Scientist: What is the target?

Colleague: A TusA family sulfurtransferase from Vineibacter terrae, possibly just one domain of the protein.

Scientist: Here is its sequence: MSPEASIDITGDVCPMTFVRVKLALEKLPSGAVLRVRLNAGEPLRNVPRSARAEGHEILELVPEAEGSSIHRLMLRRS

And the starting nanobody, numbered sequentially rather than by an antibody scheme: QVQLQESGGGLVQAGGSLRLSCAASEHLFGIDVMGWFRQAPGKEREFVAAILLSDGSTYYADSVKGRFTISRDNAKRTQYLQMSSLKPEDTAVYYCAAFNLFTDGSSRPFKGYWGQGTQVTVSS

Folding the sequences together gives this model.
């Protein structure tokens, strides 16, 4: 799938990680896809949960490569 | 290097109002967002409000919608958080923040700045 935007939050610290994703989604039209690159750990737990809580759809959440701690999260803005 | 300085914190009774200010020491090159976060003792720092520098759009945490207003005076490189109908639960250290939003796959890395914080205490 082809995202309309992407954001890399692997250099972020909490709480800016989920805030950046939230604001990025709100700049996009409904139905648009945002690709998020994020670290394992707290971001991987918190960002998908927060996106669902705001009504967005998780299309994909997988390691970027086999064995990678970095993940790709594909979100569809509600 | 950008430095952010908060002011306007203090002690206020429940139902009262305060206005926080955050001044940037220089132009915010590469920064897309200015905002406020807060941290109560023993809790994680949480988002309060943000304003986009590009178009002035504002965003708020649900807990403060309708009570807090973020604004910006571009001429003074200053943003404000007007807090009204304050509750004891709003007691926290409030931090100004400035950060970029998007990465475009080029060499635009994350850039983020925090102020040192200003205490807001709401007594019942």
């Amino acid at each position: 799938m082809s995202p309309e935007a992407s954001i890399d939050i692997t250099g972020d610290v909490c709480p800016m990680t989920f805030v950046r994703v939230k604001l990025a989604l709100e700049k996009l039209p409904s139905g648009a896809v945002l690709r998020v690159r994020l670290n394992a750990g707290e971001p991987l737990r918190n960002v998908p949960r927060s996106a669902r809580a705001e009504g967005h759809e998780i299309l994909e959440l997988v390691p970027e490569a086999e064995g990678s701690s970095i993940h790709r999260l594909m979100l569809r803005r509600s | 290097q950008v430095q952010l300085q908060e002011s306007g914190g203090g002690l206020v009774q429940a139902g009262g109002s305060l206005r926080l200010s955050c001044a940037a020491s220089e132009h915010l090159f590469g920064i897309d967002v200015m905002g406020w976060f807060r941290q109560a003792p023993g809790k994680e720092r949480e988002f309060v409000a943000a304003i986009l520098l590009s178009d002035g759009s504002t965003y708020y945490a649900d807990s403060v919608k309708g009570r807090f207003t973020i604004s910006r005076d571009n001429a003074k490189r200053t943003q404000y958080l007007q807090m009204s109908s304050l509750k004891p639960e709003d007691t926290a250290v409030y931090y100004c923040a400035a950060f970029n939003l998007f990465t475009d796959g080029s060499s635009r890395p994350f850039k983020g700045y925090w102020g040192q914080g200003t205490q807001v205490t709401v007594s019942s």

Where does it sit?

Colleague: Along the target helix carrying Met16, Arg20, Leu23 and Lys27, and the nearby strand carrying Ala5 and Asp8. The binder's framework, CDR1 and CDR2 meet the helix, while CDR3 reaches both. All structures and binding outcomes here are computed, not measured.

Scientist: Is Asn100→Arg, in the binder's CDR3, a neutral change as far as binding goes?

Colleague: Yes, it's predicted to be neutral. Asn100 hydrogen-bonds through its backbone to target Arg20, whereas the arginine keeps no stable contact and the binder docks differently. The contacts don't explain the tie, and the starting design remains the incumbent, our best so far.

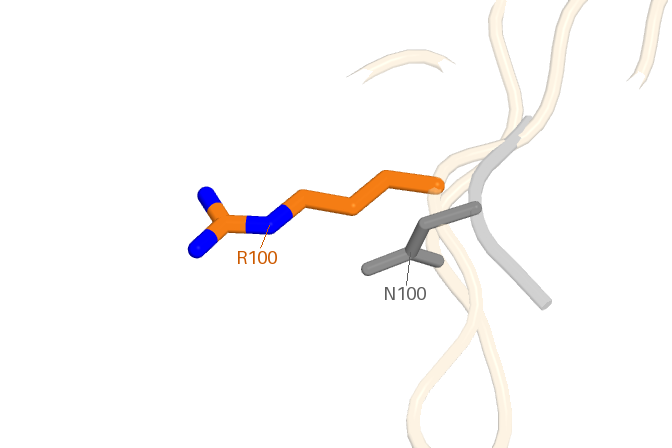
Asn100→Arg, with no target residue near enough to draw; close-ups show old side chains gray, new ones orange and target residues blue. Each close-up shows one of several predicted models, with close polar atoms joined by dashes; some don't hold up in repeat predictions, and the text doesn't count them.

Scientist: Does Thr103→Arg, also in CDR3, render the binder less effective?

Colleague: Yes, it's modelled as less effective. Thr103 rests on target Asp8 and hydrogen-bonds to its backbone, but the mutant has no reliable docking. A long, positive side chain may fit poorly so close to target Arg20.

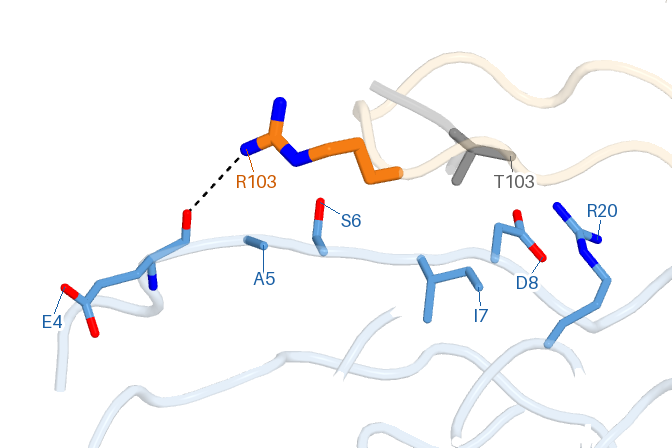
Thr103→Arg beside target residues 4 to 8 and Arg20.

Scientist: Would Ser106→Pro in CDR3 leave it binding any differently from the incumbent?

Colleague: Yes, more weakly, by prediction. Ser106 has no lasting target contact to lose, yet the mutant can't be placed with confidence. Proline restricts the backbone, so it may distort the loop.

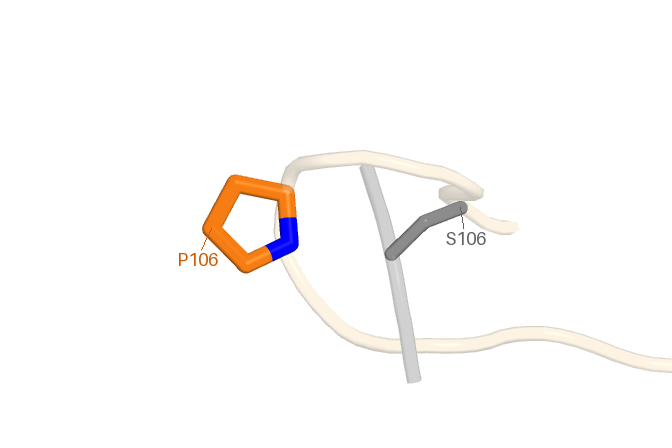
Ser106→Pro, with no target residue close enough to draw.

Scientist: Say we engineered Ser107→Gly next door. Gain, loss, or no real change?

Colleague: No real change is predicted. Neither residue holds on to the target. The binder's framework Phe37 picks up target Met16, but the incumbent stays.

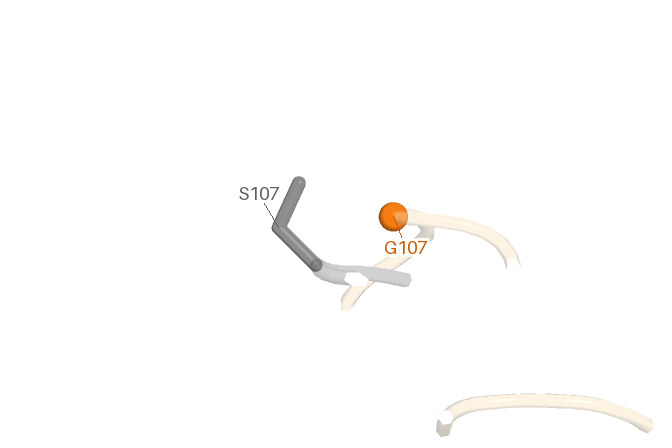
Ser107→Gly, with no target residue within drawing range.

Scientist: Tell me whether Thr103→Asn leaves the binder better or worse off.

Colleague: Better, in the predictions, and this mutant becomes the incumbent. Asn103 keeps threonine's contacts with target Asp8, adds a hydrogen bond to target Arg20, and pairs backbone to backbone with target Ser6, Ile7 and Asp8. Its small amide probably bonds to the arginine while letting the loop lie along the strand. Elsewhere, binder Phe37 gains target Met16 and binder Phe102 gains target Leu28, though binder Phe110 loses target Asp12 and Met16.

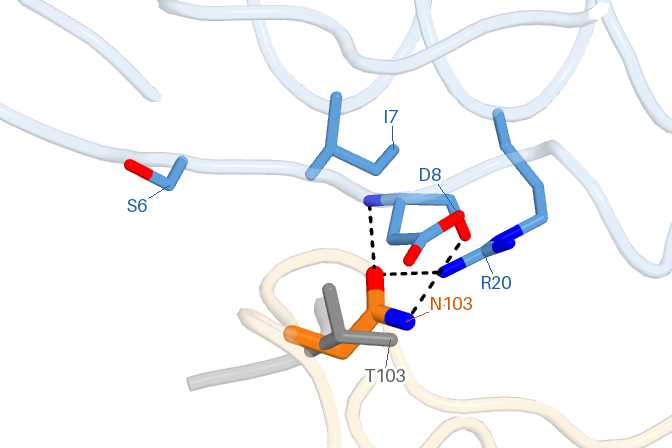
Thr103→Asn with target Ser6, Ile7, Asp8 and Arg20.

Scientist: Is Phe99→Leu in CDR3 a neutral change?

Colleague: No, it's predicted to be detrimental. Phe99 lies across target Met16, Arg20 and Leu23, while leucine holds none of them and the binder shifts position. A smaller side chain probably can't span that stretch of helix.

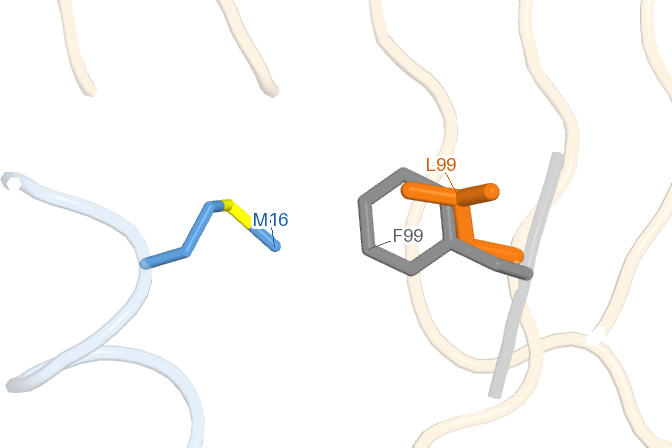
Phe99→Leu near target Met16.

Scientist: Does Tyr59→Leu in CDR2 make the binder less effective?

Colleague: No, it's expected to be equally effective. Tyrosine sits against target Leu23 and Glu26, and leucine against target Lys22 and Leu23. Keeping a nonpolar contact with Leu23 may be enough. The incumbent retains Tyr59.

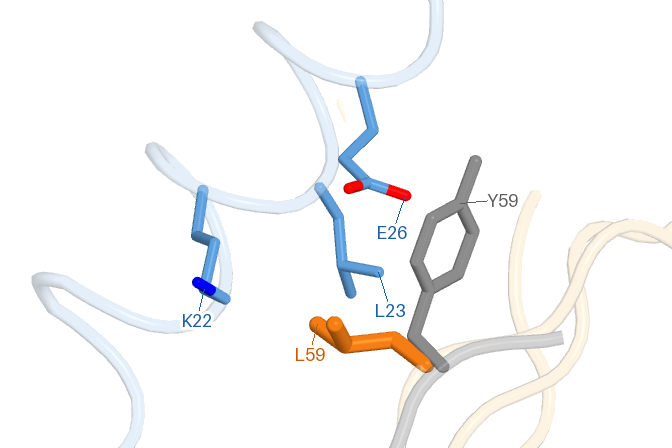
Tyr59→Leu with target Lys22, Leu23 and Glu26.

Scientist: Would Leu101→Phe in CDR3 leave it binding any differently?

Colleague: Yes, far more weakly, as modelled. Leu101 nestles against target Leu23 and Ala24, with its backbone hydrogen-bonded to target Arg20. With phenylalanine, no dependable arrangement emerges, perhaps because a rigid ring is too bulky there.

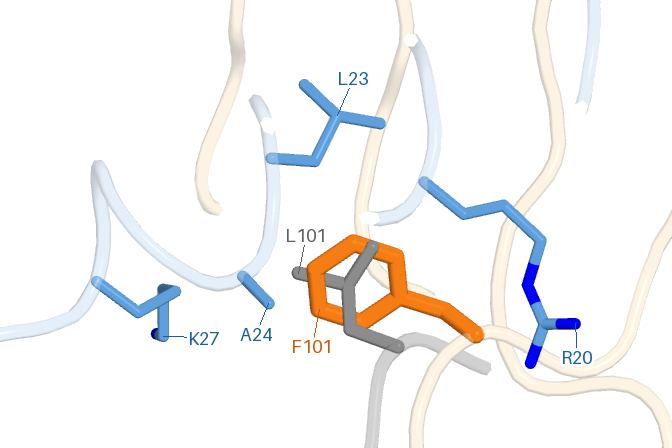
Leu101→Phe with target Arg20, Leu23, Ala24 and Lys27.

Scientist: Say we engineered in Asp55→Glu in CDR2, together with Gly105→Ser and Phe110→Tyr in CDR3. Gain, loss, or no real change?

Colleague: A predicted gain, so all three enter the incumbent. Glu55 just grazes target Lys27, where aspartate had no stable contact. Ser105 gives up glycine's faint touch on target Asp8, and Tyr110 leans on target Arg20 as phenylalanine did. Binder Leu101 gains target Lys27, while binder Asn103 loses its backbone bond with target Ile7. These small shifts don't clearly explain the gain, and no single substitution can take the credit.

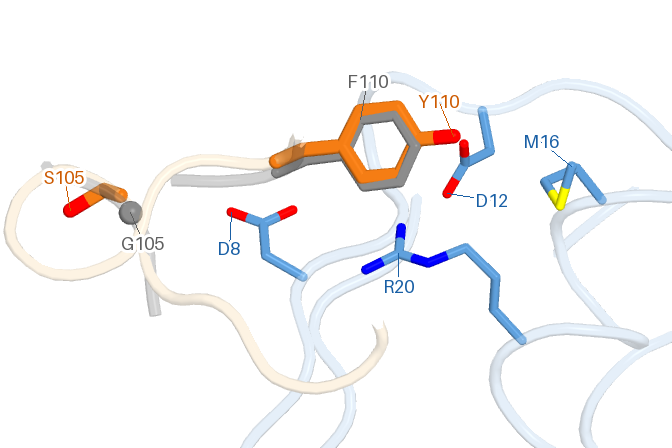
Phe110→Tyr and Gly105→Ser with target Asp8, Asp12, Met16 and Arg20.

Scientist: Tell me whether Phe99→Met leaves binding better or worse.

Colleague: Far worse, by prediction. Methionine keeps target Met16 and Arg20 but loses target Leu23. Since leucine also falls short here, the position seems to need a broad, flat ring, with hydrophobicity alone not enough.

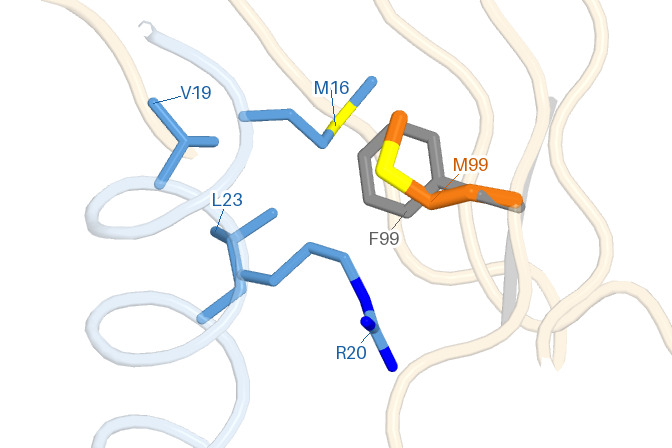
Phe99→Met with target Met16, Val19, Arg20 and Leu23.

Scientist: Is Phe102→Ile in CDR3 neutral?

Colleague: No, it's computed to be highly detrimental. Phe102 sits between the target's helix and strands, against Ala5, Ala24, Lys27, Leu28 and Leu34. Isoleucine only brushes target Ala5, Ser6 and Ala24, and is probably too short to fill this largely hydrophobic pocket.

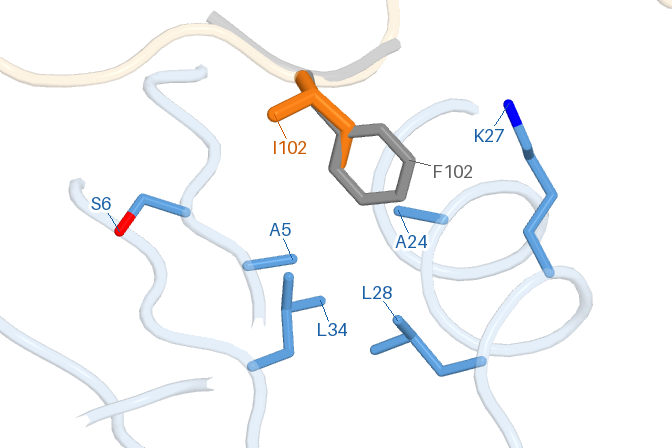
Phe102→Ile with target Ala5, Ser6, Ala24, Lys27, Leu28 and Leu34.

Scientist: Do Ser54→Gln in CDR2, plus Phe102→Arg and Tyr110→Met in CDR3, render the binder less effective?

Colleague: Yes, much less effective in the predictions. The incumbent has Ser54 skimming target Lys27, Phe102 in its pocket and Tyr110 on target Arg20, whereas the mutant has no trustworthy placement. A charge in that greasy pocket is a plausible cause, but the substitutions can't be judged separately.

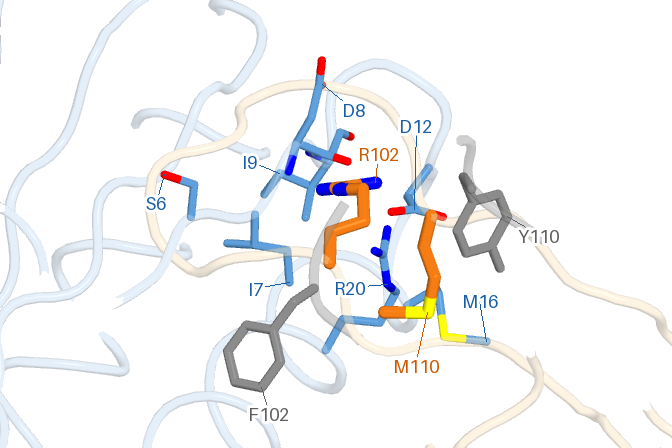
Phe102→Arg and Tyr110→Met with target residues including Asp8, Asp12, Met16 and Arg20.

Scientist: Would Asn103→Lys leave it binding any differently?

Colleague: Yes, it's expected to bind far more weakly. Lysine still touches target Asp8, but asparagine's hydrogen bonds to target Ser6, Asp8 and Arg20 vanish. Neighboring binder Phe102 also loses target Lys27, Leu28 and Leu34. Together with the arginine mutant, this suggests that long, positive side chains don't suit the position, despite the nearby aspartate.

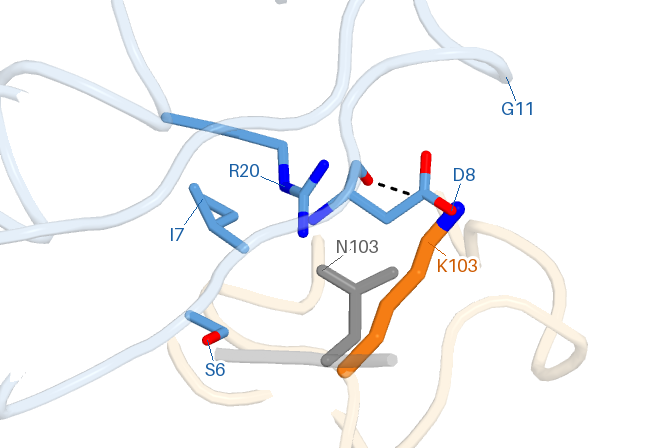
Asn103→Lys with target Ser6, Ile7, Asp8, Gly11 and Arg20.

Scientist: Say we engineered in Phe102→Tyr. Gain, loss, or no real change?

Colleague: A predicted loss. Tyrosine keeps most of the pocket contacts and hydrogen-bonds to the backbone of target Ala24, but loses target Leu28. Binder Tyr110 also gains a hydrogen bond to target Asp12. The new bonds apparently don't repay the cost of fitting a hydroxyl into nonpolar surroundings.

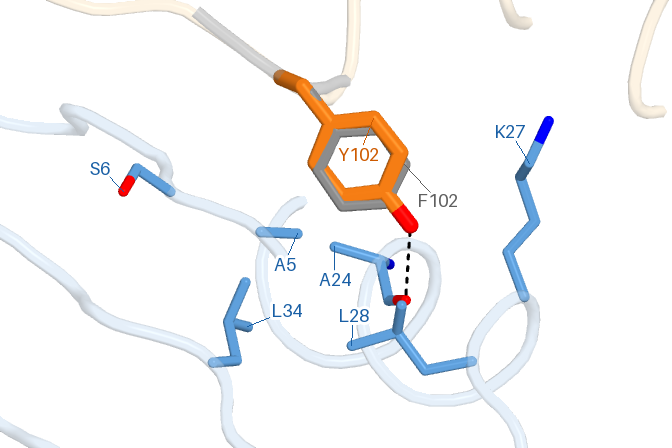
Phe102→Tyr with target Ala5, Ser6, Ala24, Lys27, Leu28 and Leu34.

Scientist: Tell me whether Leu101→Tyr leaves binding better or worse.

Colleague: Far worse, as modelled. Tyrosine still meets target Ala24 and Lys27, but loses leucine's packing against target Arg20 and Leu23, along with the backbone bond to Arg20. As with phenylalanine, the ring seems too large for the loop to settle against the helix.

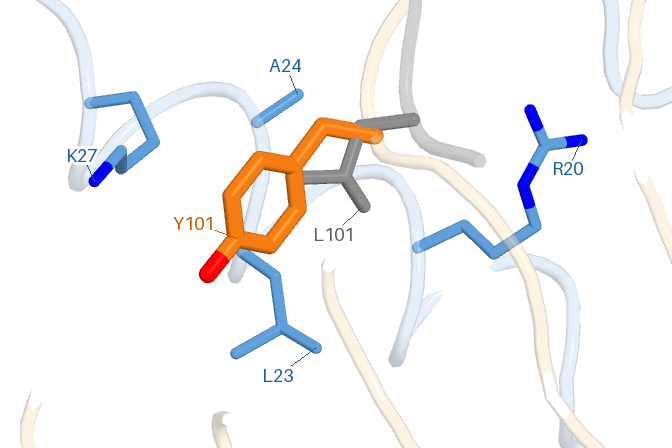
Leu101→Tyr with target Arg20, Leu23, Ala24 and Lys27.

Scientist: Is Gly112→Leu in CDR3 a neutral change?

Colleague: No, it's predicted to be beneficial, and the mutant becomes the incumbent. Glycine has no persistent target contact, while leucine lightly touches target Asp12 and Met16. Binder Tyr110 now lies against target Asp12 and hydrogen-bonds to it. Leucine's own contacts are so slight that it may help mainly by steadying this end of the loop.

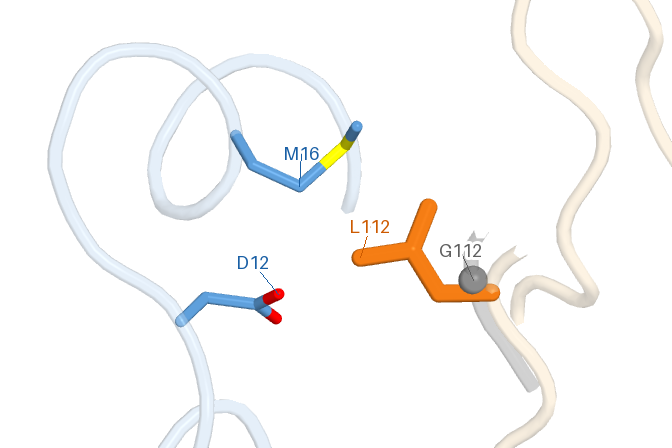
Gly112→Leu with target Asp12 and Met16.

Scientist: Which design comes out best overall?

Colleague: That one, carrying Asp55→Glu, Thr103→Asn, Gly105→Ser, Phe110→Tyr and Gly112→Leu. It is predicted to bind far better than the start, with a confidently modelled interface.

Its sequence is: QVQLQESGGGLVQAGGSLRLSCAASEHLFGIDVMGWFRQAPGKEREFVAAILLSEGSTYYADSVKGRFTISRDNAKRTQYLQMSSLKPEDTAVYYCAAFNLFNDSSSRPYKLYWGQGTQVTVSS

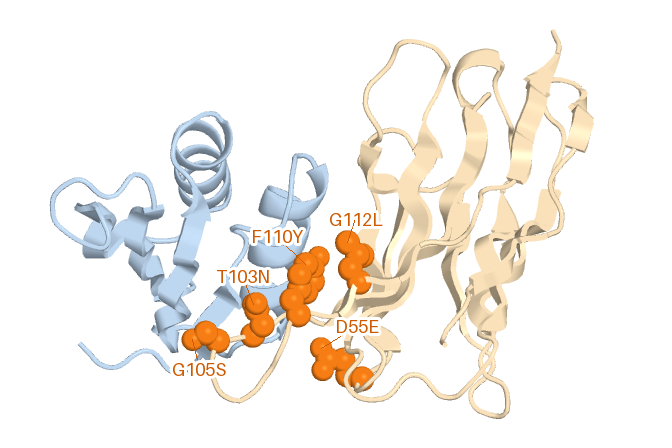
The whole final complex, with the target pale blue, the binder pale orange and side chains that differ from the start as orange spheres.

Scientist: So what does this target want from a binder?

Colleague: The predictions favor a closely fitted CDR3. That means phenylalanine at binder position 99 across target Met16, Arg20 and Leu23, leucine at 101 against the helix, and phenylalanine at 102 in the pocket by target Leu28 and Leu34. At binder position 103 they favor asparagine, bonding to both the target's strand and its Arg20. Leucine at 112 helps too, with binder Tyr110 reaching target Asp12.

Around that core, binder Phe37, Phe47 and Trp114 cover the patch formed by target Pro15, Met16 and Val19. Binder Val33 and Tyr59 meet target Leu23, and binder Leu52 and Ser54 meet target Lys27. Leucine at binder position 59 and glycine at 107 are tolerated.

In the binder, the predictions argue against trading the rings at 99 or 102 for aliphatic side chains, adding a hydroxyl at 102, or placing an aromatic at 101, a long positive side chain at 103 or proline at 106.